Interviewer: An exposed leucine, flanked by lysines and glutamates on one helix, marks this site on an OsmC family protein from a Pseudobdellovibrionaceae bacterium.

The target is: MKLPLQFQVKCHSQSGIQKVWSIDSYGQQTLCAIPSEFGGPGGGLSPEDLFAQALTNCFIATFKVYAENSKLTFSDVQVDTNLTVNMNDNKKVTMHSCHFDIRLYQTPQPEKAELLIKKSFESGFILNSVKTELSYSLQICE

The starting minibinder, 79 residues long, is: GKPYRVNVPIVKENGKKKFYTNATPEQKAGYNKVMQEMFEEALGNRKDLKFLYEILEIYADAGSPFAKRLKEKVKKLLQ

In silico complex, binder last:
């Protein structure tokens, strides 16, 4: 992997908390909104939704690379991610904690999967670029 | 494989080591078996040995005596 790498995002918005906006990467647009919990209209992805998606996407990508390199197979991996926004010890609102409920289906090597999932959280770039407390549970399924 | 569940709490500060110390003896034995199998598969492949070394560091730092011993063996092979 040759560094540095650059990833670009483009965005525009009208003024007003009731105005939705869009984010663009390479022509892939995502509708965004301030969530109703913060006084916005909802109906689009919030910054918090996108943050949780980035963490989840990082886990999936990292785990799939590690599984491929270690010859671990499985039919499916599912992740239900729950991000909690809360005050920290300094009374600041933050992306406080994030729990990943992971279900892994039909692997012949479940203990290897446990080791590789642990390594994915230890080594994933986005997962290790946040102050958020991370945790997961893993269910090995048929 | 038959279904089962593992809960692995990971907290970046004080909880980072608890995933191993809270593991049952059966879980620890399973980790050791996999680490040994990965070692045997990695012999003669420097890239696979380096990848295994990183896994062994995680478990050795968390308190696994097995991972600590195997890490030293892998380290010598990488020299």
């Amino acid at each position: 992997m040759k560094l540095p790498l650059q990833f670009q995002v483009k965005c525009h918005s009208q003024s007003g908390i009731q105005k939705v906006w869009s984010i663009d990467s390479y022509g892939q647009q995502t509708l965004c909104a301030i969530p109703s919990e913060f006084g916005g209209p909802g109906g689009g992805l919030s910054p918090e939704d996108l943050f949780a998606q980035a963490l989840t996407n990082c886990f999936i990508a990292t785990f799939k690379v590690y599984a491929e390199n270690s010859k671990l197979t499985f039919s499916d991996v599912q992740v239900d991610t729950n991000l909690t926004v809360n005050m920290n010890d300094n009374k600041k609102v933050t992306m406080h904690s994030c729990h990943f409920d992971i279900r892994l289906y039909q692997t012949p090597q479940p203990e290897k999967a446990e080791l590789l999932i642990k390594k994915s959280f230890e080594s994933g770039f986005i997962l290790n670029s946040v102050k958020t407390e991370l945790s997961y549970s893993l269910q090995i399924c048929e | 494989g038959k279904p089962y569940r593992v809960n692995v709490p990971i907290v970046k500060e004080n909880g980072k080591k608890k995933f191993y110390t809270n593991a049952t003896p059966e879980q620890k034995a399973g980790y050791n078996k996999v680490m040994q199998e990965m070692f045997e598969e990695a012999l003669g492949n420097r890239k696979d040995l380096k990848f295994l070394y990183e896994i062994l560091e995680i478990y050795a730092d968390a308190g696994s005596p097995f991972a600590k011993r195997l890490k030293e063996k892998v380290k010598k092979l990488l020299q």

How do they meet?

Designer: The binder's two helices cover that leucine, L115, and its neighbours, while its first strand pairs with a target strand. All structures and outcomes here are computed, not measured. Mutations are in the binder; Y66 and residues numbered above 100 are the target's. Each mutant builds on the baseline, the best design so far, and is compared with it.

Interviewer: Y59, on the binder's second helix, rests against L115. Evaluate Y59R: better, worse or equivalent?

Designer: Equivalent, as predicted, so the baseline stays. Arginine still reaches L115, probably using its carbon stem, although its charge sits near the positive K118.

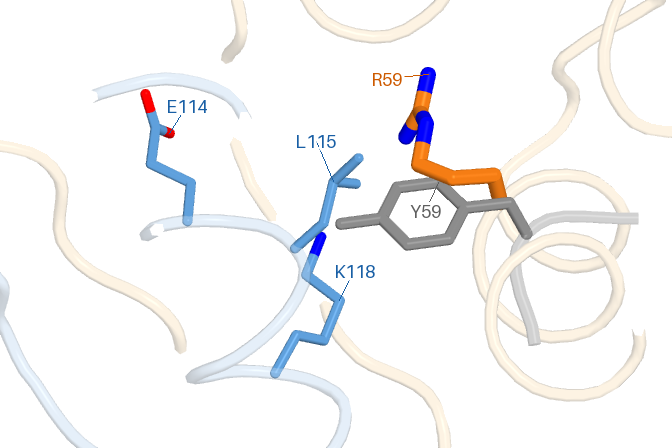
Y59R beside target E114, L115 and K118, with the old side chain gray, the new one orange and target residues blue. Only one of the repeated predictions is pictured each time, with dashes for its possible hydrogen bonds; the description keeps to bonds found in a majority of the models.

Interviewer: I55, on the same helix, contacts L115 and K119. Quick check on I55L: gain, loss or wash?

Designer: A predicted wash. Leucine, equally large and nonpolar, keeps both contacts, though binder V8 loses a backbone hydrogen bond to Y136.

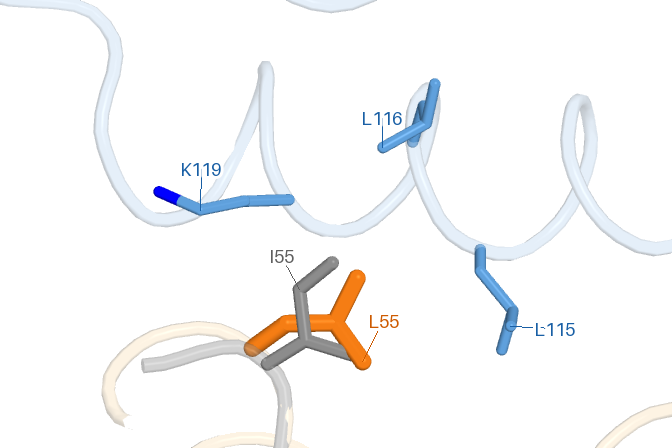
I55L with target L115, L116 and K119.

Interviewer: K16, on the second strand, forms a salt bridge with E122. Y31, on the first helix, lies against E114 and L115 and hydrogen-bonds to E114. What is the expected effect of K16W with Y31N?

Designer: They are expected to diminish binding, and no reliable complex emerges. Tryptophan cannot form the salt bridge and asparagine lacks the ring, so either could be responsible.

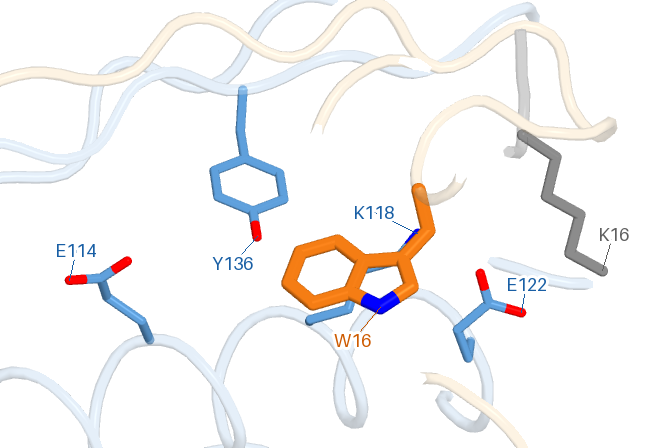
K16W, overlaid on the baseline pose, with target E114, K118, E122 and Y136.

Interviewer: K12, on the first strand, hydrogen-bonds to the backbone of L127 and V130, and I55 touches L115 and K119. After K12P and I55Y, does binding go down?

Designer: Yes, in the prediction, with the binder's placement uncertain. Proline may disrupt the strand, or tyrosine may crowd L115.

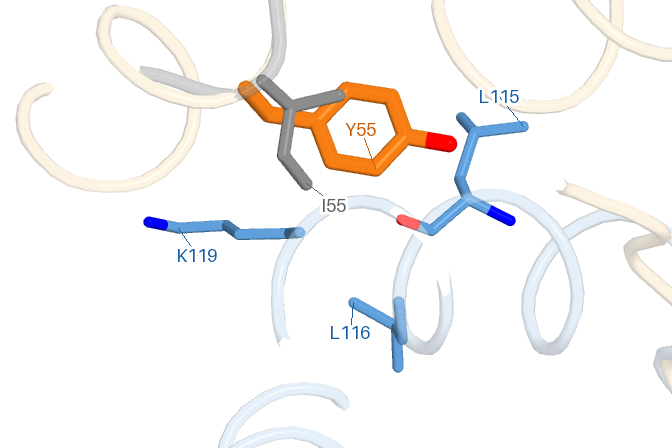
I55Y, overlaid on the baseline pose, with target L115, L116 and K119.

Interviewer: V34, on the first helix, meets E111, K112 and L115. F51, on the second, meets Y66, L116 and K119. Is V34R with F51Q predicted to bind better?

Designer: No, predicted worse, without a trustworthy pose. Two nonpolar contact residues turn polar together, so their effects cannot be separated.

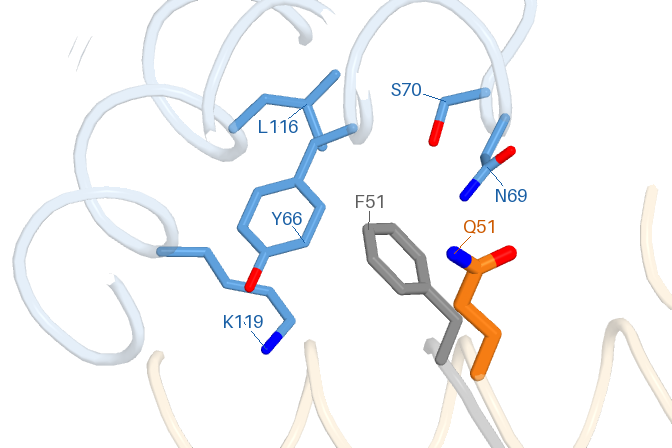
F51Q, overlaid on the baseline pose, with target Y66, N69, S70, L116 and K119.

Interviewer: P3, in the binder's opening loop, leans on E142. What's the verdict on P3L?

Designer: No real change is predicted. Leucine only grazes C141, suggesting that this peripheral position contributes little.

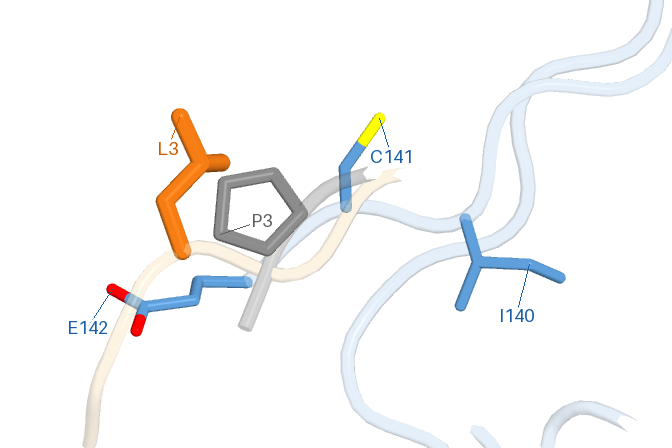
P3L with target I140, C141 and E142.

Interviewer: Y31 has its ring against E114 and L115, plus its hydrogen bond to E114. Evaluate Y31F: better, worse or equivalent?

Designer: Worse, by prediction, and no dependable pose is found. Only the hydroxyl is removed, so its bond to E114 may help anchor this baseline.

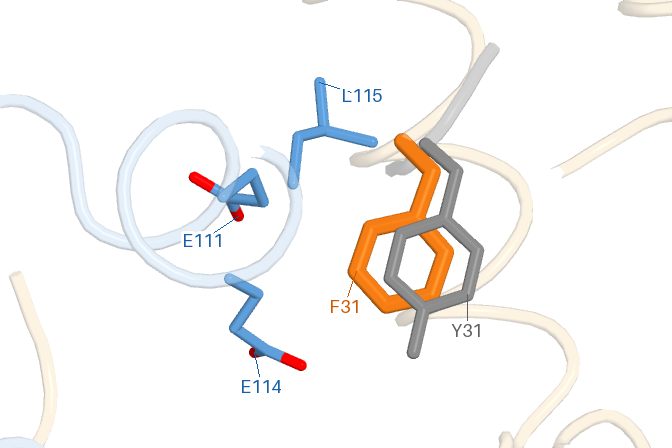
Y31F with target E111, E114 and L115.

Interviewer: I10, on the first strand, brushes L134 and S135, while V34 contacts E111, K112 and L115. I10L with V34D: gain, loss or wash?

Designer: A predicted loss, with no convincing complex. Putting a carboxylate against L115 and E111 looks costly, but I10L could also contribute.

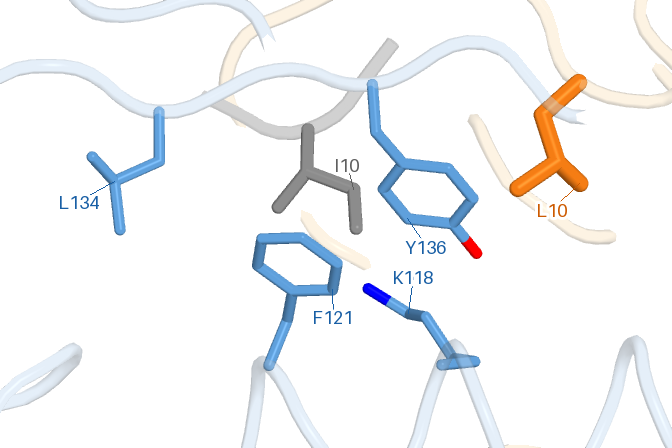
I10L, overlaid on the baseline pose, with target K118, F121, L134 and Y136.

Interviewer: What is the expected effect of V34E alone, replacing the valine against E111, K112 and L115?

Designer: It is expected to weaken binding, and the pose becomes unreliable. Despite K112 nearby, this spot seems to need a nonpolar group. That fits the arginine and aspartate mutants too.

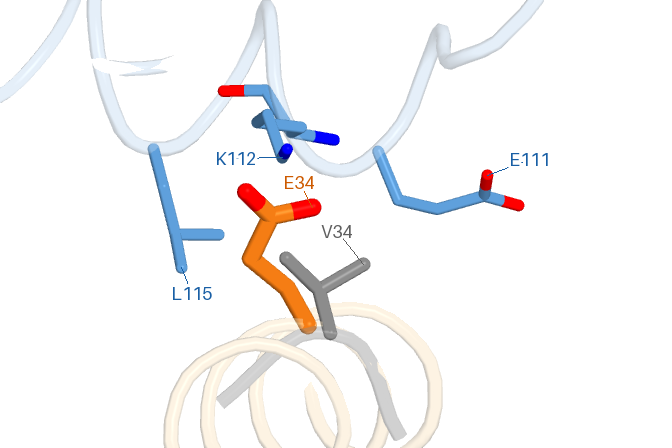
V34E, overlaid on the baseline pose, with target E111, K112 and L115.

Interviewer: I55 sits against L115 and K119. After I55A, does binding go down?

Designer: Yes, predicted binding drops, with no well-defined pose. Alanine probably leaves a gap that isoleucine or leucine fills.

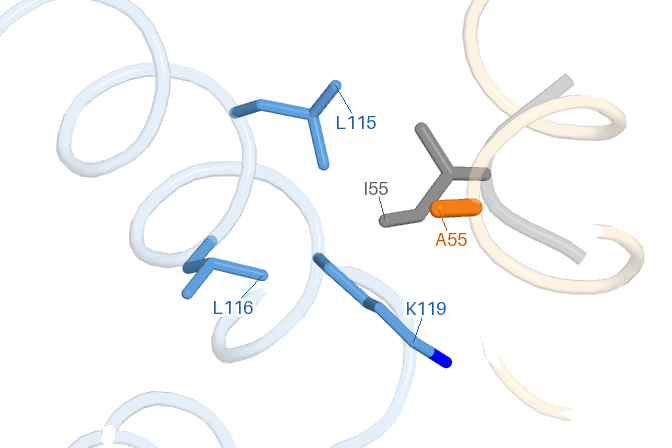
I55A with target L115, L116 and K119.

Interviewer: F51 nestles among Y66, L116 and K119. Is F51K predicted to be the better binder?

Designer: No, predicted worse, and the placement is doubtful. Lysine likely gives up the ring's nonpolar contact while bringing positive charge toward K119.

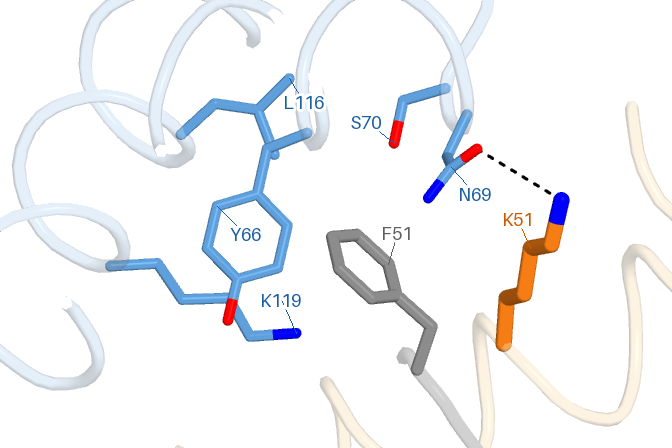
F51K with target Y66, N69, S70, L116 and K119.

Interviewer: D48, on the second helix, has no lasting contact with the target. What's the verdict on D48K?

Designer: Favorable: much stronger predicted binding, making this the baseline. K48 has no lasting contact either. Elsewhere, binder K12 gains a salt bridge with E133, and Y31 reaches E111. The charge reversal may act indirectly; no contact at position 48 explains the gain.

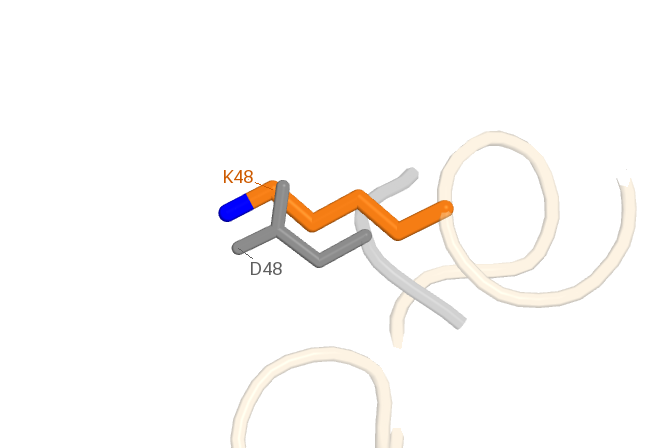
D48K, with no target residue close enough to be drawn.

Interviewer: R5, on the first strand, now skims L138, Q139 and I140. M35, on the first helix, contacts L115. Evaluate R5S with M35W: better, worse or equivalent?

Designer: Predicted far worse. Serine grazes L138 and Q139, and tryptophan still meets L115. Binder Y59 gains contact with K118, but I55 loses L115 and K12 loses E133. The bulky ring may push the helices out of place, though R5S could share the blame.

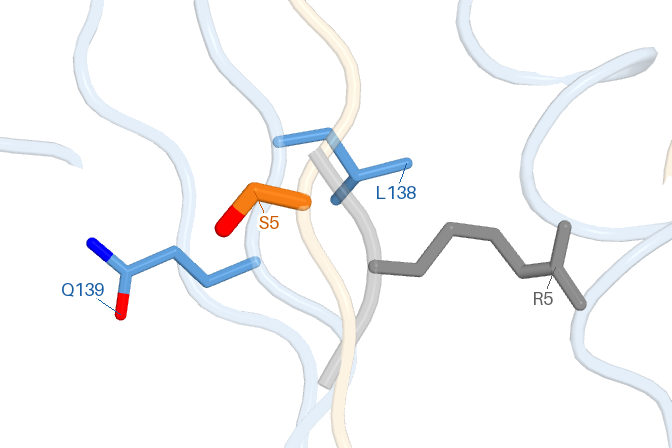
R5S, with the earlier binder overlaid on the new pose, beside target L138 and Q139.

Interviewer: P9, on the first strand, makes no consistent contact. I58, on the second helix, touches K118, K119 and E122. P9K with I58L: gain, loss or wash?

Designer: A predicted gain, and both mutations enter the baseline. K9 brushes L134 and S135, while L58 keeps K118 and E122. The pose shifts: binder Y4 reaches E111, V6 packs against L138 and N7 hydrogen-bonds to S137, though K12 loses E133. Removing proline may improve the strand, but neither mutation is tested alone.

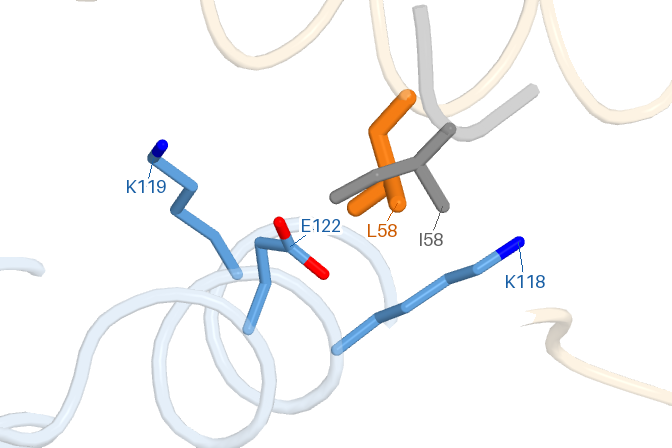
I58L with target K118, K119 and E122.

Interviewer: Y31 now spans E111, E114 and L115, still hydrogen-bonding to E114. What is the expected effect of Y31R?

Designer: Expected to diminish binding. Arginine forms a salt bridge with E114, but approaches the positive K118 and loses the ring's packing, while I55 slips off L115. The bridge apparently cannot make up for that.

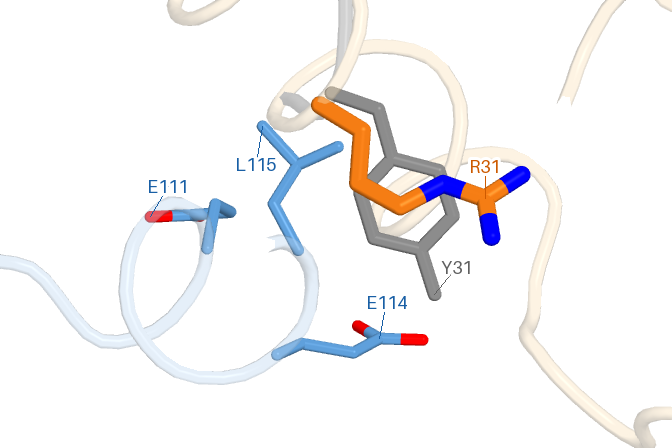
Y31R with target E111, E114 and L115.

Interviewer: L58 lies against K118 and E122. After L58E, does binding go down?

Designer: Yes, it is predicted to fall. Glutamate loses that packing and sits near E122, which probably repels it. Binder E41 gains a salt bridge with K112, but V6 loses L138 and I55 loses L115.

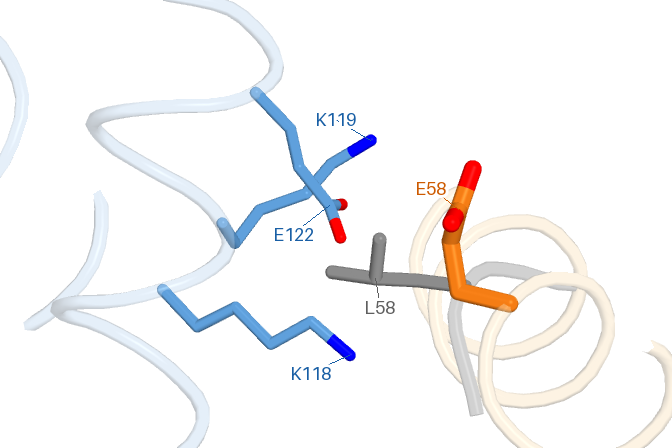
L58E with target K118, K119 and E122.

Interviewer: R5 now rests on Q139, and F51 on Y66, L116 and K119. Is R5Y with F51M predicted to bind better?

Designer: No, predicted worse. Tyrosine contacts S137 and Q139, while methionine keeps Y66 and K119 but misses L116. Binder N7 loses its bond to S137, and V34 loses L115. Methionine may fill the patch less well than a ring, although R5Y clouds that reading.

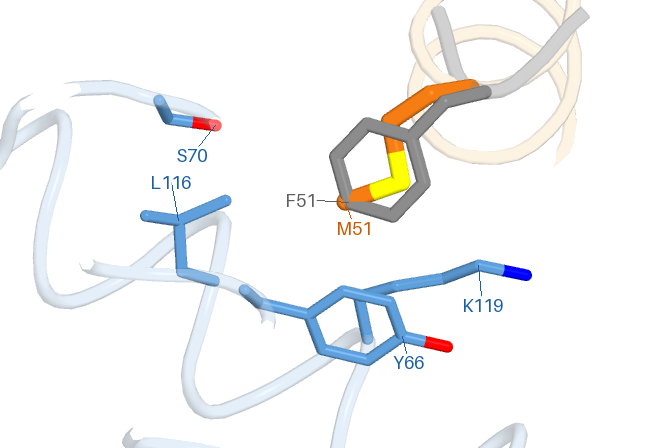
F51M with target Y66, S70, L116 and K119.

Interviewer: T21, on the second strand, only just reaches E114. What's the verdict on T21D?

Designer: Favorable: stronger predicted binding, so it joins the baseline. Aspartate forms a salt bridge with K118. That seems to outweigh its closeness to the negative E114 and the loss of hydrogen bonds from binder Y4 and Y31 to E114, and from N7 to S137.

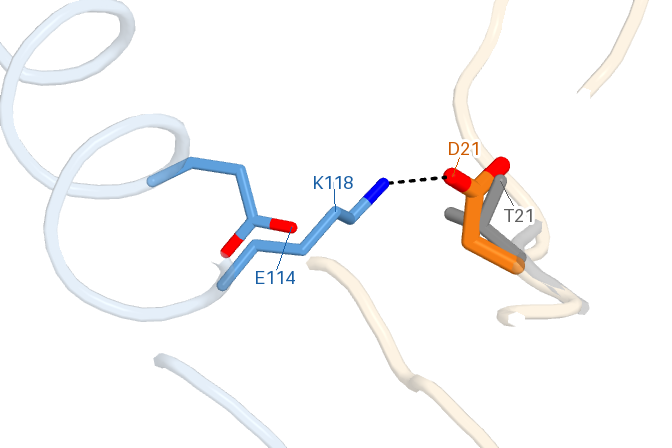
T21D with target E114 and K118.

Interviewer: Which design comes out best overall?

Designer: The one carrying P9K, T21D, D48K and I58L. It is predicted to bind far better than the start, with a confidently modelled interface.

Its sequence is: GKPYRVNVKIVKENGKKKFYDNATPEQKAGYNKVMQEMFEEALGNRKKLKFLYEILELYADAGSPFAKRLKEKVKKLLQ

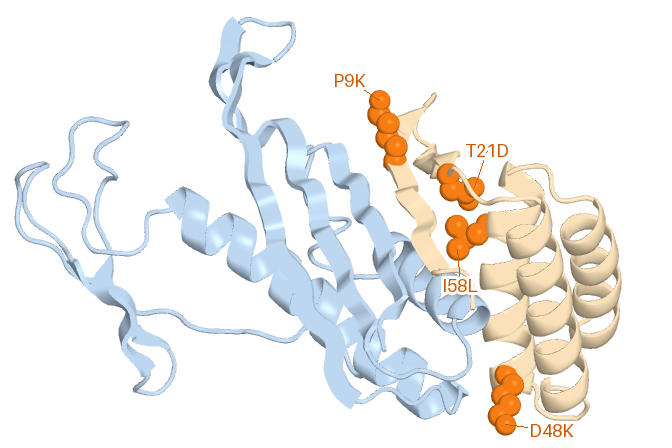
The final complex, with the target pale blue, the binder pale orange and side chains changed from the start as orange spheres.

Interviewer: So what does this target want from a binder?

Designer: The predictions favor a paired strand beside a nonpolar cover for the target helix. Binder Y4, V6, V8 and I10 make backbone hydrogen bonds to I140, L138, Y136 and L134, and F19 lies against K118, F121 and E122.

Around L115, they favor valine at binder position 34, isoleucine or leucine at 55, and tyrosine at 31, even though its hydrogen bond is absent in the end. Position 59 tolerates arginine. Nearby, they favor phenylalanine at 51 against Y66 and L116, and a branched nonpolar residue at 58.

Charge seems to fit best beside this core, with binder D21 pairing with K118 and E54 with K119. Lysine at 48 is favored for unclear reasons, and lysine at 9 only in company with I58L. The predictions argue against shrinking 55 to alanine, or trading the packing at 31, 34, 51 or 58 for a charge, even with an opposite charge close by.